Tuning a minibinder against a luciferase-like domain-containing protein

The target is a luciferase-like domain-containing protein, or possibly one domain of it: MTIKLGVMAPFADGLITSGGFLRDFAGTLEECGVESVWTVEHVVVAEDYEPLYPYSDSGRTPSAAGVVPMPDPLETIAFLAGASRTLRFGTAMVVAPLHSPVVLAKRAATIDRHSDGRLMLGLGIGWQKEEYAAVGAAYSERGARLEECVGAMRALWADAPASFRGRFTTFERVHCLPRPARGAVPVVLGGNSEPAVRRAGRIGDGWFPYTIAPDEFEARAEVLRASMAAAGRASDAVEITAWPGSCDRDLQYDPNWVRRFTEAGASRLVFAPNPAELAGSRGLRVLRERIAHYRETIADKL

The starting binder is a helical minibinder of 73 residues: LEERLRAALRRYRRFYLRKARGDMREGDADLLREARANLRQVAEEFIASRPNGVQEAEAIFNEYAIDLVYFFL

Structure prediction before any mutation:
């Protein structure tokens, strides 16, 4: 088996809010040889938000994402890490500018240390102006804030004492203990735009776009490689993760669709279970069958 | 509203599957974008129209292999 297999966290029926489900889910995934689980973030969702990349009418009713329970991604990972031994965890994505880089660095290092180095910290900039306002974070310069957040956290993880003087974050001679288990937490960057991809190439340890078709993924992978080369980085400096079923779950089972992502450089595929199948006493048995089928027909044939 | 939602889902999937299979025709990229925007709008109207709208919309989306939460994420 040469491709790493990840699983997106399921949200339907509030399953992700049950500790019993999370324990059994983590155990099931490990028994099936799954490498990682990926969580997502909305701190809040405004009832009347402006949908900046999908359009909509003003005065629209609440988004479904706002009324479905979506627990904190890092708290969920901490729980899953306590319930597992080998499973890795990623965020896809924490919206970095919503958070203090110092506090986030402490949280990430703690989870990473407790799990013996199983955290991959995925970071993005999000889209919801109302969420930024609600937490008291600035919406402007989100790309620069994200990039500086990464630099500040890496300083805190690596140095004792750590100093950092940025445009948005400043600290001098502070200690942020414990350190990550291996001296750093891998930083995975999201985003489909060329600037976001170039950032991943310059400073990321991983790149994980989603809601992306193969033709765009292929083009962005070339941008990524060019950015790494321009930054003097090794050609394998950025690990590429793909989610082929992100717009249509059935496409994850289409070998031609999936192969285009791996041929473009993805070394991890993320599988999305059908959350309706996970409910009830047989849900995890069905999940085992779905994962085994996916391996037999897709993942093991790449 | 339910029938409108199902129609919006069928139309969105039709164009998305054309893209997935290399069968895009002239103008289909614009139609896919429009179908996605319409689906979002109709889904929001459906959800708002009833007390258990999110749960009902989730069930309908799943019939078309689309995860409601991730569609709106």
């Amino acid at each position: 088996m040469t491709i790493k297999l990840g699983v997106m966290a399921p949200f339907a029926d509030g399953l992700i809010t049950s500790g019993g489900f999370l324990r059994d889910f983590a155990g099931t995934l490990e028994e099936c040889g799954v490498e990682s689980v990926w969580t997502v973030e909305h701190v809040v969702v405004a009832e009347d938000y402006e949908p900046l990349y999908p359009y909509s009418d003003s005065g629209r009713t609440p988004s479904a994402a706002g009324v479905v329970p979506m627990p904190d991604p890092l708290e969920t990972i901490a729980f899953l890490a306590g319930a597992s031994r080998t499973l890795r965890f990623g965020t896809a994505m924490v919206v970095a500018p919503l958070h203090s880089p110092v506090v986030l660095a402490k949280r990430a290092a703690t989870i990473d240390r407790h799990s013996d180095g199983r955290l991959m910290l995925g970071l993005g900039i999000g889209w919801q102006k109302e969420e930024y306002a609600a937490v008291g974070a600035a919406y402007s310069e989100r790309g620069a804030r994200l990039e500086e957040c990464v630099g500040a956290m890496r300083a805190l993880w690596a140095d004792a004492p750590a100093s950092f003087r940025g445009r948005f974050t400043t600290f001098e001679r502070v200690h942020c203990l414990p350190r990550p288990a291996r001296g750093a937490v891998p930083v995975v960057l999201g985003g489909n735009s060329e600037p976001a991809v170039r950032r991943a190439g310059r400073i990321g340890d991983g790149w994980f776009p989603y809601t992306i078709a193969p033709d765009e993924f292929e083009a962005r992978a070339e941008v990524l490689r060019a950015s790494m080369a321009a930054a003097g980085r090794a050609s394998d400096a950025v690990e590429i993760t793909a989610w082929p079923g992100s717009c249509d779950r059935d496409l994850q089972y289409d070998p031609n669709w999936v192969r285009r992502f791996t041929e473009a450089g993805a070394s991890r595929l993320v599988f999305a279970p059908n959350p309706a199948e996970l409910a009830g006493s047989r849900g995890l048995r069905v999940l085992r069958e779905r994962i085994a089928h996916y391996r037999e027909t897709i993942a093991d044939k790449l | 509203l339910e029938e409108r939602l199902r129609a919006a889902l069928r139309r969105y999937r039709r164009f998305y599957l054309r893209k997935a299979r290399g069968d895009m025709r002239e103008g289909d990229a614009d139609l896919l974008r429009e179908a996605r925007a319409n689906l979002r709008q109709v889904a929001e109207e459906f959800i708002a129209s009833r007390p258990n709208g999110v749960q009902e919309a989730e069930a309908i989306f799943n019939e078309y292999a689309i995860d409601l939460v991730y569609f709106f994420l």

The site consists largely of loops. The binder's first helix lies against the target's acidic Asp248 and Asp250 and hydrophobic Leu251 and Trp257. Its second helix follows the target loop from Tyr49 to Ala64, and its C-terminal end reaches a nonpolar patch around target Met8, Phe11, Val40 and Trp243. All structures and effects described here come from computation, and none was measured at the bench. Each design mutates the parent, meaning the best binder so far.

1. The first design changes leucine 17 to arginine in the first helix, where the leucine rests against target Leu251. Predicted binding is improved, and this becomes the parent. The arginine keeps the Leu251 contact and adds a salt bridge to target Asp248. Its long aliphatic stem probably stands in for leucine while the charged tip reaches the acidic patch.

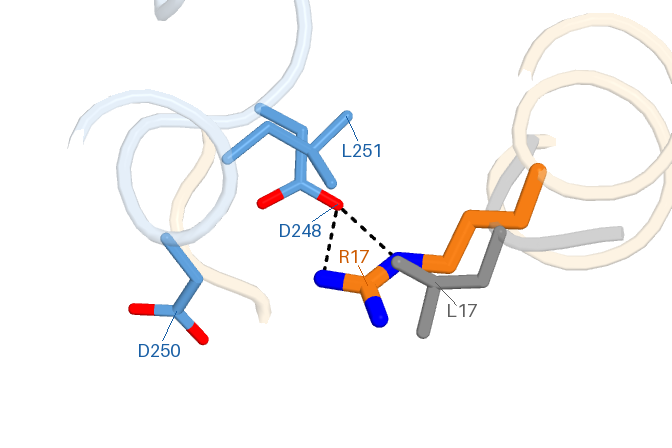
Leucine 17 to arginine, with the old side chain in gray, the new one in orange, and target Asp248, Asp250 and Leu251 in blue. Each close-up shows one of several predicted models, with close polar atoms joined by dashes; the text counts only contacts that most of the models share.

2. In the second helix, arginine 40 to tyrosine replaces a residue that hydrogen bonds to target Tyr49 and touches Leu52. The design is predicted to bind better, so the mutation is carried forward. Tyr40 lies against target Ser56, Arg60 and Thr61, and binder Arg33 now reaches target Asp57. A flat, neutral ring may suit this loop better than a flexible cation close to the target's own arginine.

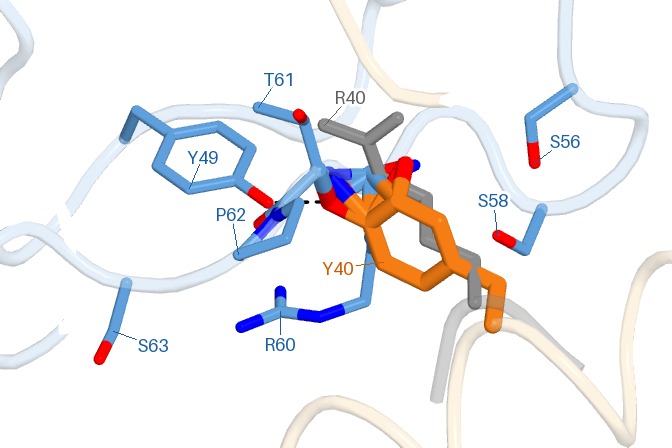
Arginine 40 to tyrosine, shown with target Tyr49, Ser56, Arg60 and Thr61.

3. Valine 54 to serine alters a third-helix residue that only grazes target Val67 and Val68. Predicted binding is essentially unchanged, and the parent stays. Serine makes similarly faint contact with target Ala64 and Val67, which suggests that little depends on this side chain.

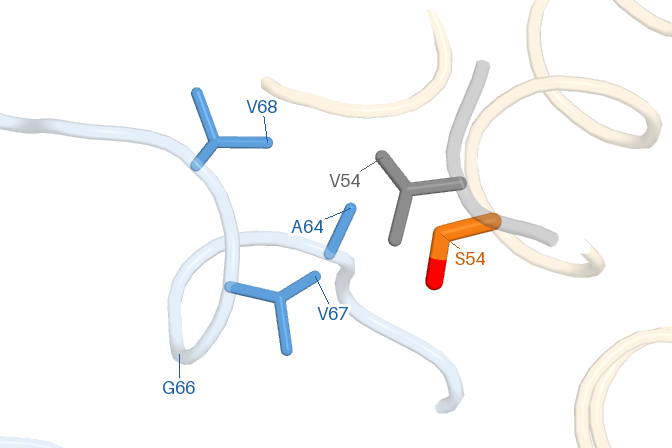
Valine 54 to serine, near target Ala64, Val67 and Val68.

4. Aspartate 67 to leucine falls in the loop before the binder's last helix, where the aspartate brushes target Arg249 and Pro275. Predicted affinity falls sharply. Leucine settles against Pro275, but the backbone of binder Leu73 loses its hydrogen bond to target His42. The aspartate may help shape the loop or offset the charge of Arg249, and leucine would be a poor substitute in either role.

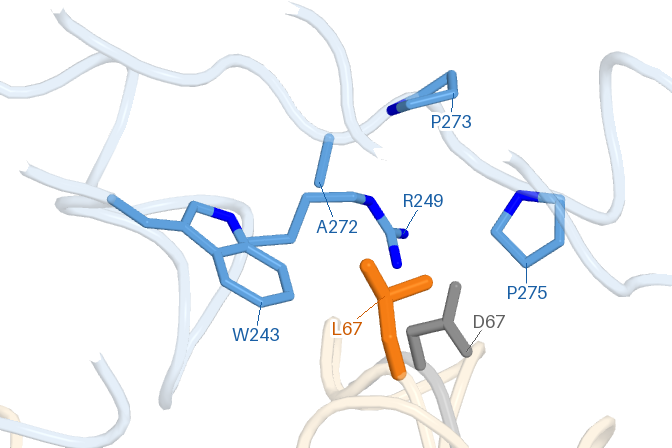
Aspartate 67 to leucine, with target Trp243, Arg249 and Pro275.

5. Arginine 17 to proline replaces a side chain that, in this parent, forms salt bridges with target Asp248 and Asp250. The mutation is predicted to destabilize the complex severely. Proline makes no lasting target contact, and binder Ala20 comes away from target Leu251. Besides removing the charge, proline probably distorts the helix, since it has no backbone NH to donate.

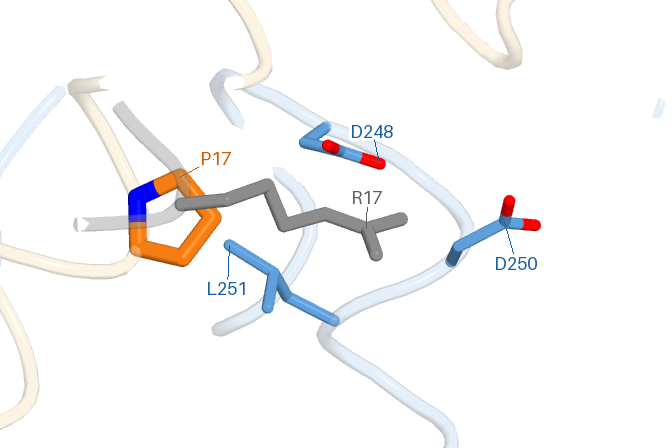
Arginine 17 to proline, beside target Asp248, Asp250 and Leu251.

6. Next is asparagine 62 to lysine in the third helix. The asparagine hydrogen bonds to target Arg249 and Asn274 and leans on Pro275. This design is predicted to bind far worse. The model gives no reliable placement, so the new contacts are unknown. Plausibly, a long cation next to Arg249 is repelled and cannot reproduce the amide's hydrogen bonds.

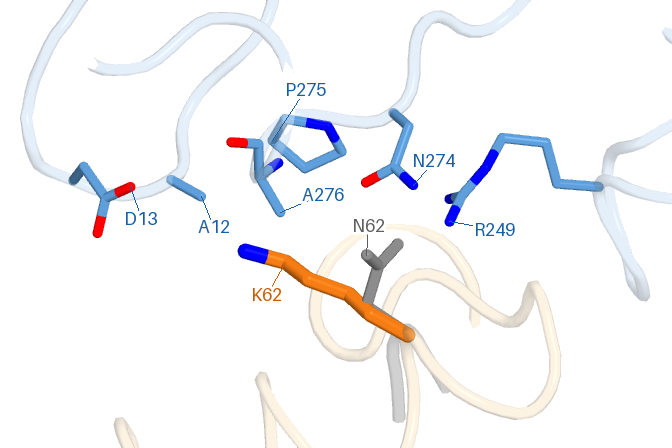
Asparagine 62 to lysine, with target Arg249, Asn274 and Pro275.

7. Arginine 13 to methionine changes another first-helix residue that pairs with target Asp248 and Asp250. Predicted binding is reduced. Methionine still touches Asp248 but cannot form a salt bridge, so the positive charge appears to matter more here than simply filling the space.

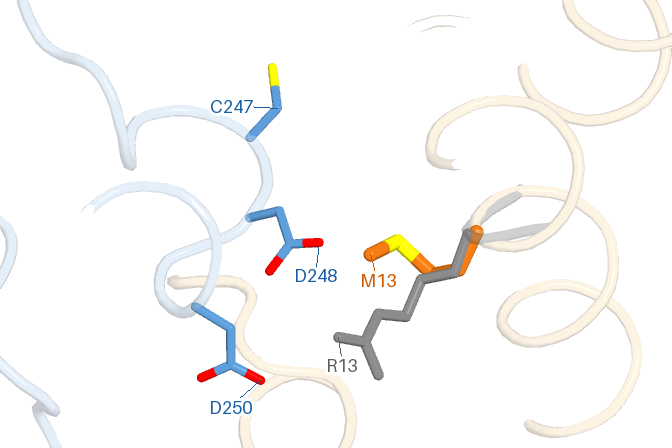
Arginine 13 to methionine, with target Cys247, Asp248 and Asp250.

8. Glutamate 44 to aspartate shortens a second-helix side chain that forms a salt bridge with target Arg60. Predicted affinity holds about level, and the parent keeps its glutamate. The aspartate instead touches target Pro62 and hydrogen bonds to the side chain and backbone of Ser63, while binder Asp67 pairs with target Arg249. These polar contacts may make up for the lost bridge.

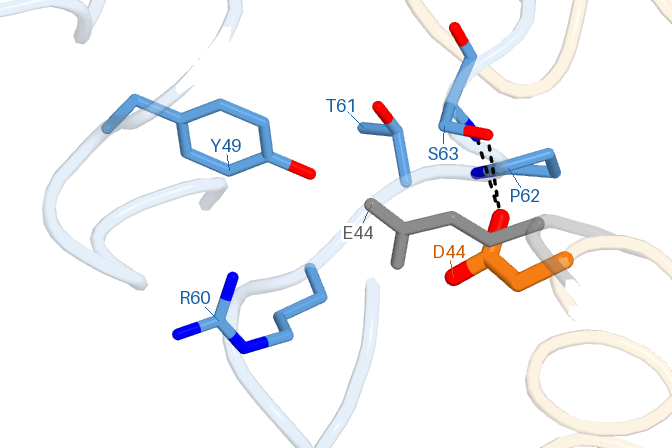
Glutamate 44 to aspartate, with target Arg60, Pro62 and Ser63.

9. Glutamate 44 to leucine swaps the same partner of target Arg60 for a branched hydrophobe. The result is predicted to bind worse. Leucine hardly reaches Arg60, the binder shifts on the target, and the backbone of binder Phe72 loses its hydrogen bond to target Thr61. The likely problem is that leucine, unlike aspartate, offers no polar contact in exchange for the bridge.

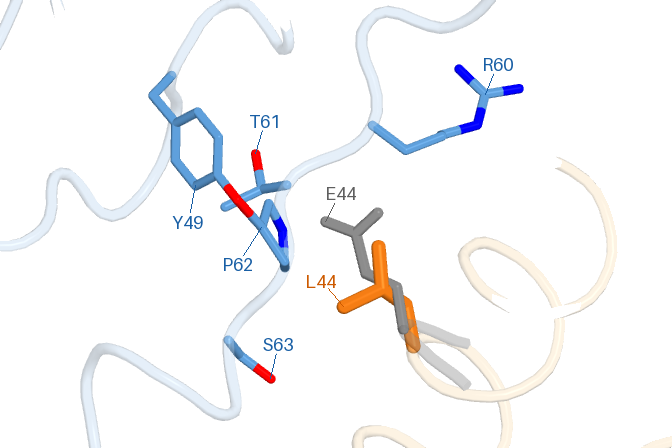
Glutamate 44 to leucine, with target Tyr49, Arg60 and Thr61.

10. Glutamate 44 to methionine puts a more flexible hydrophobe in place of that Arg60 salt bridge. Predicted affinity falls. Methionine only skims target Thr61, and binder Phe72 again loses its backbone hydrogen bond. Together, the substitutions at this position suggest that the target loop favors an acidic group here.

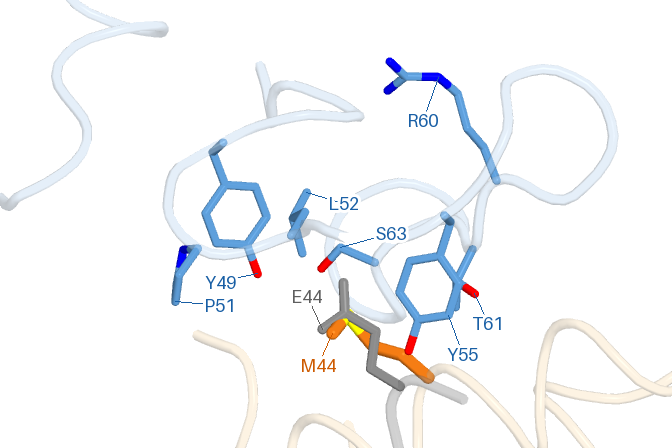
Glutamate 44 to methionine, with target Tyr55, Arg60 and Thr61.

11. Alanine 65 to serine adds a hydroxyl in the loop after the third helix, where alanine touches target Arg249 and shares a backbone-to-backbone hydrogen bond with it. The mutation is predicted to stabilize the complex and joins the parent. Serine preserves both contacts and adds a hydrogen bond to target Asp250, while the backbone of binder Phe71 gains one to target Tyr210. Serine seems small enough to supply a donor without disturbing the backbone pairing.

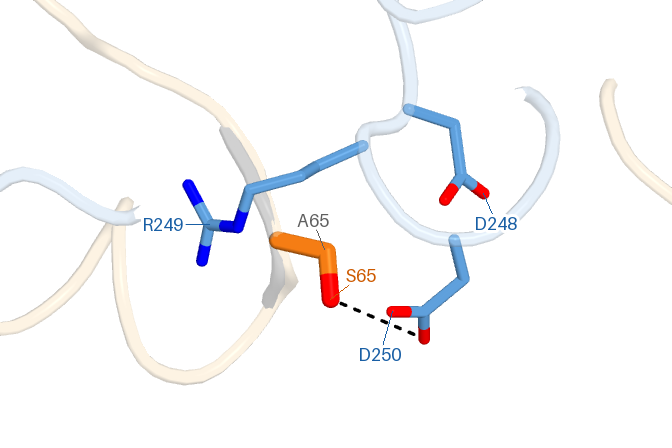
Alanine 65 to serine, with target Asp248, Arg249 and Asp250.

12. In the last helix, phenylalanine 72 to tyrosine modifies a residue that sits against target Pro62 and hydrogen bonds through its backbone to Thr61. Predicted binding is greatly reduced. Tyrosine touches target Thr61 and Val68 but makes neither original interaction, and binder Tyr40 loses contact with target Tyr53 and Thr61. Accommodating the hydroxyl probably moves the ring and upsets the neighboring packing.

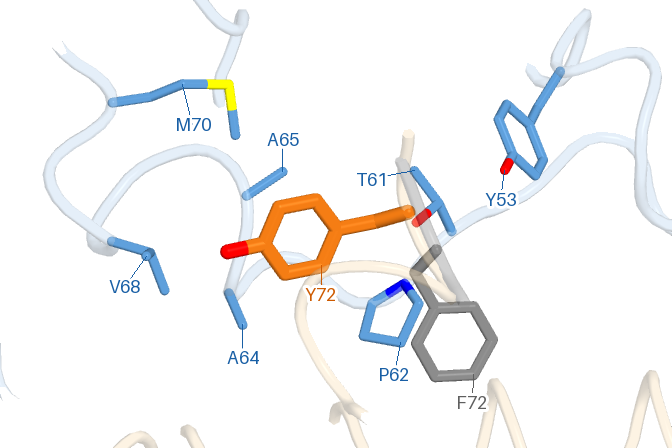
Phenylalanine 72 to tyrosine, with target Tyr53, Thr61, Pro62 and Val68.

13. Alanine 57 to valine enlarges a third-helix residue that has no consistent target contact. The design is predicted to bind much worse. Valine does not engage the target either, yet binder Tyr40 loses packing and binder Glu44 loses its bridge to target Arg60. Direct contacts cannot explain this, though a beta-branched side chain might disturb the binder's own fold.

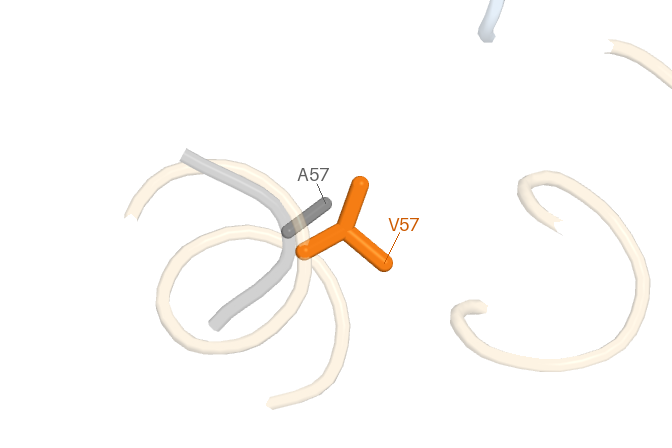
Alanine 57 to valine, with no target residue close enough to draw.

14. Alanine 43 to glutamate lengthens a second-helix residue that lightly touches target Pro62. Predicted affinity falls steeply. Glutamate contacts target Pro62 and Ser63 and hydrogen bonds to the backbone of Ser63 and Ala64. However, binder Tyr40 parts from target Tyr53 and Thr61, and binder Tyr70 from target Val40. The new bonds apparently cost more in aromatic packing than they return.

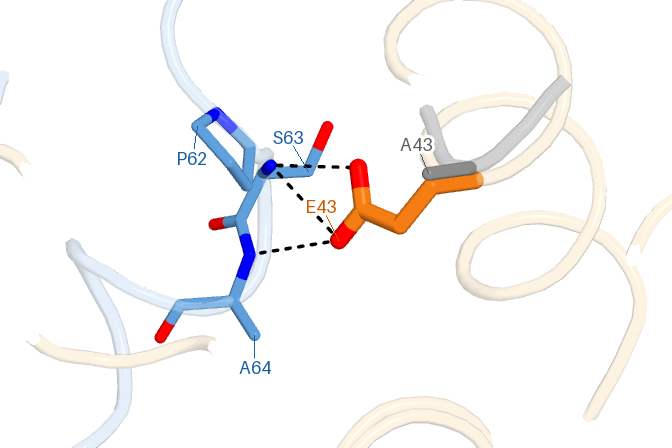
Alanine 43 to glutamate, with target Pro62, Ser63 and Ala64.

15. This design combines methionine 24 to asparagine, in the loop after the first helix, with alanine 37 to serine, in the second helix. Neither original residue holds a contact with the target in the parent. Predicted binding is improved, and both mutations are kept. Ser37 now touches target Asp57, while Asn24 stays off the interface. The new contact may help, as may a more polar loop, but neither mutation is tested alone.

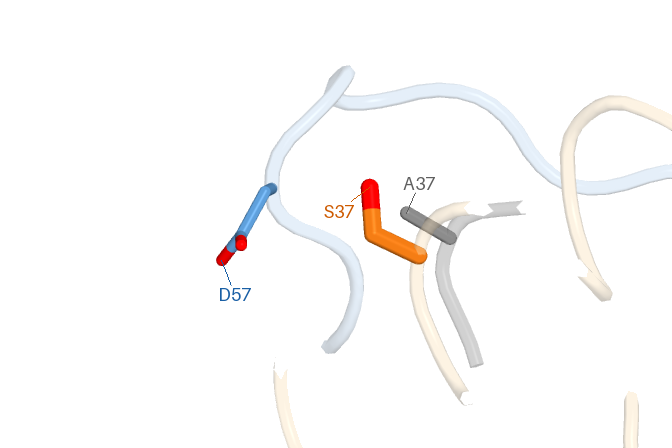
Alanine 37 to serine, with target Asp57.

16. Glutamate 58 to arginine reverses the charge of a third-helix residue with no regular partner on the target. Predicted binding is about the same, so the parent stands. Arginine hydrogen bonds to the backbone of target Phe11, while binder Tyr70 loses contact with target Val40. The gain and loss may simply cancel.

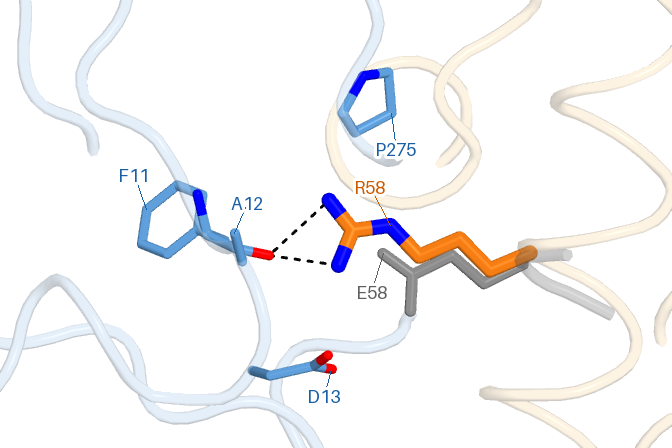
Glutamate 58 to arginine, with target Phe11, Ala12 and Asp13.

17. Alanine 57 to valine is now made on the updated parent, where the alanine still has no stable target contact. It is predicted to destabilize the complex strongly. Valine remains off the interface, but binder Tyr40 separates from target Thr61 and binder Phe71 loses its hydrogen bond to target Tyr210, despite some gains elsewhere. The repeat supports an indirect effect through the binder's shape.

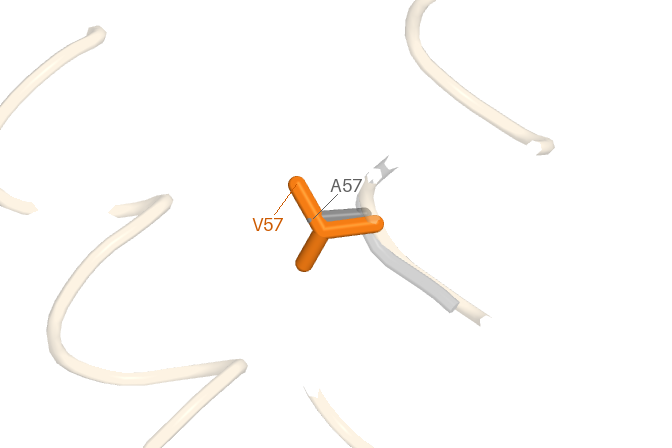
Alanine 57 to valine in the updated parent, with no target residue near enough to show.

The best overall is design 15, which is predicted to bind far better than the start. It carries leucine 17 to arginine, methionine 24 to asparagine, alanine 37 to serine, arginine 40 to tyrosine and alanine 65 to serine.

Its sequence is: LEERLRAALRRYRRFYRRKARGDNREGDADLLREARSNLYQVAEEFIASRPNGVQEAEAIFNEYSIDLVYFFL

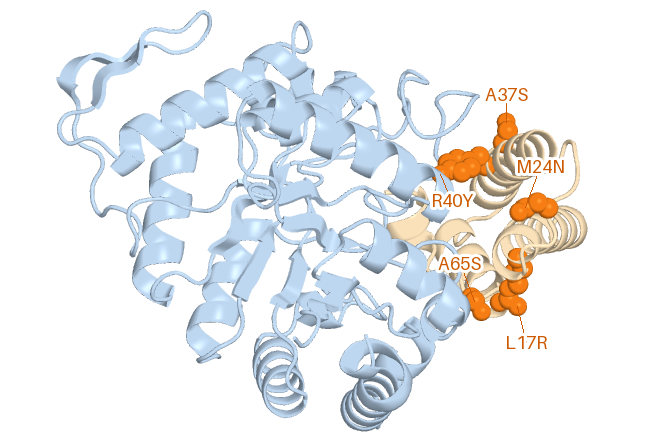
The final complex, with the target in pale blue, the binder in pale orange, and side chains that differ from the start as orange spheres.

Against this target, the predictions favor arginines at binder positions 13 and 17 and a small hydrogen bond donor at 65, all facing the target's Asp248 and Asp250 patch, with binder Asn62 engaging target Arg249 and Asn274. Along the target loop from Tyr53 to Ser63, they favor tyrosine at binder position 40, an acidic residue at 44 and phenylalanine at 72. Binder Asn24 and Ser37 are supported only as a pair. Binder Tyr16, Val69, Tyr70 and Leu73 supply much of the modelled hydrophobic packing, although no mutation tests them.

The predictions disfavor proline at binder position 17, lysine at 62, hydrophobic replacements for the charges at 13, 44 and 67, and larger residues in place of Ala43 or Ala57. They also caution against any new contact that comes at the expense of the packing around binder Tyr40.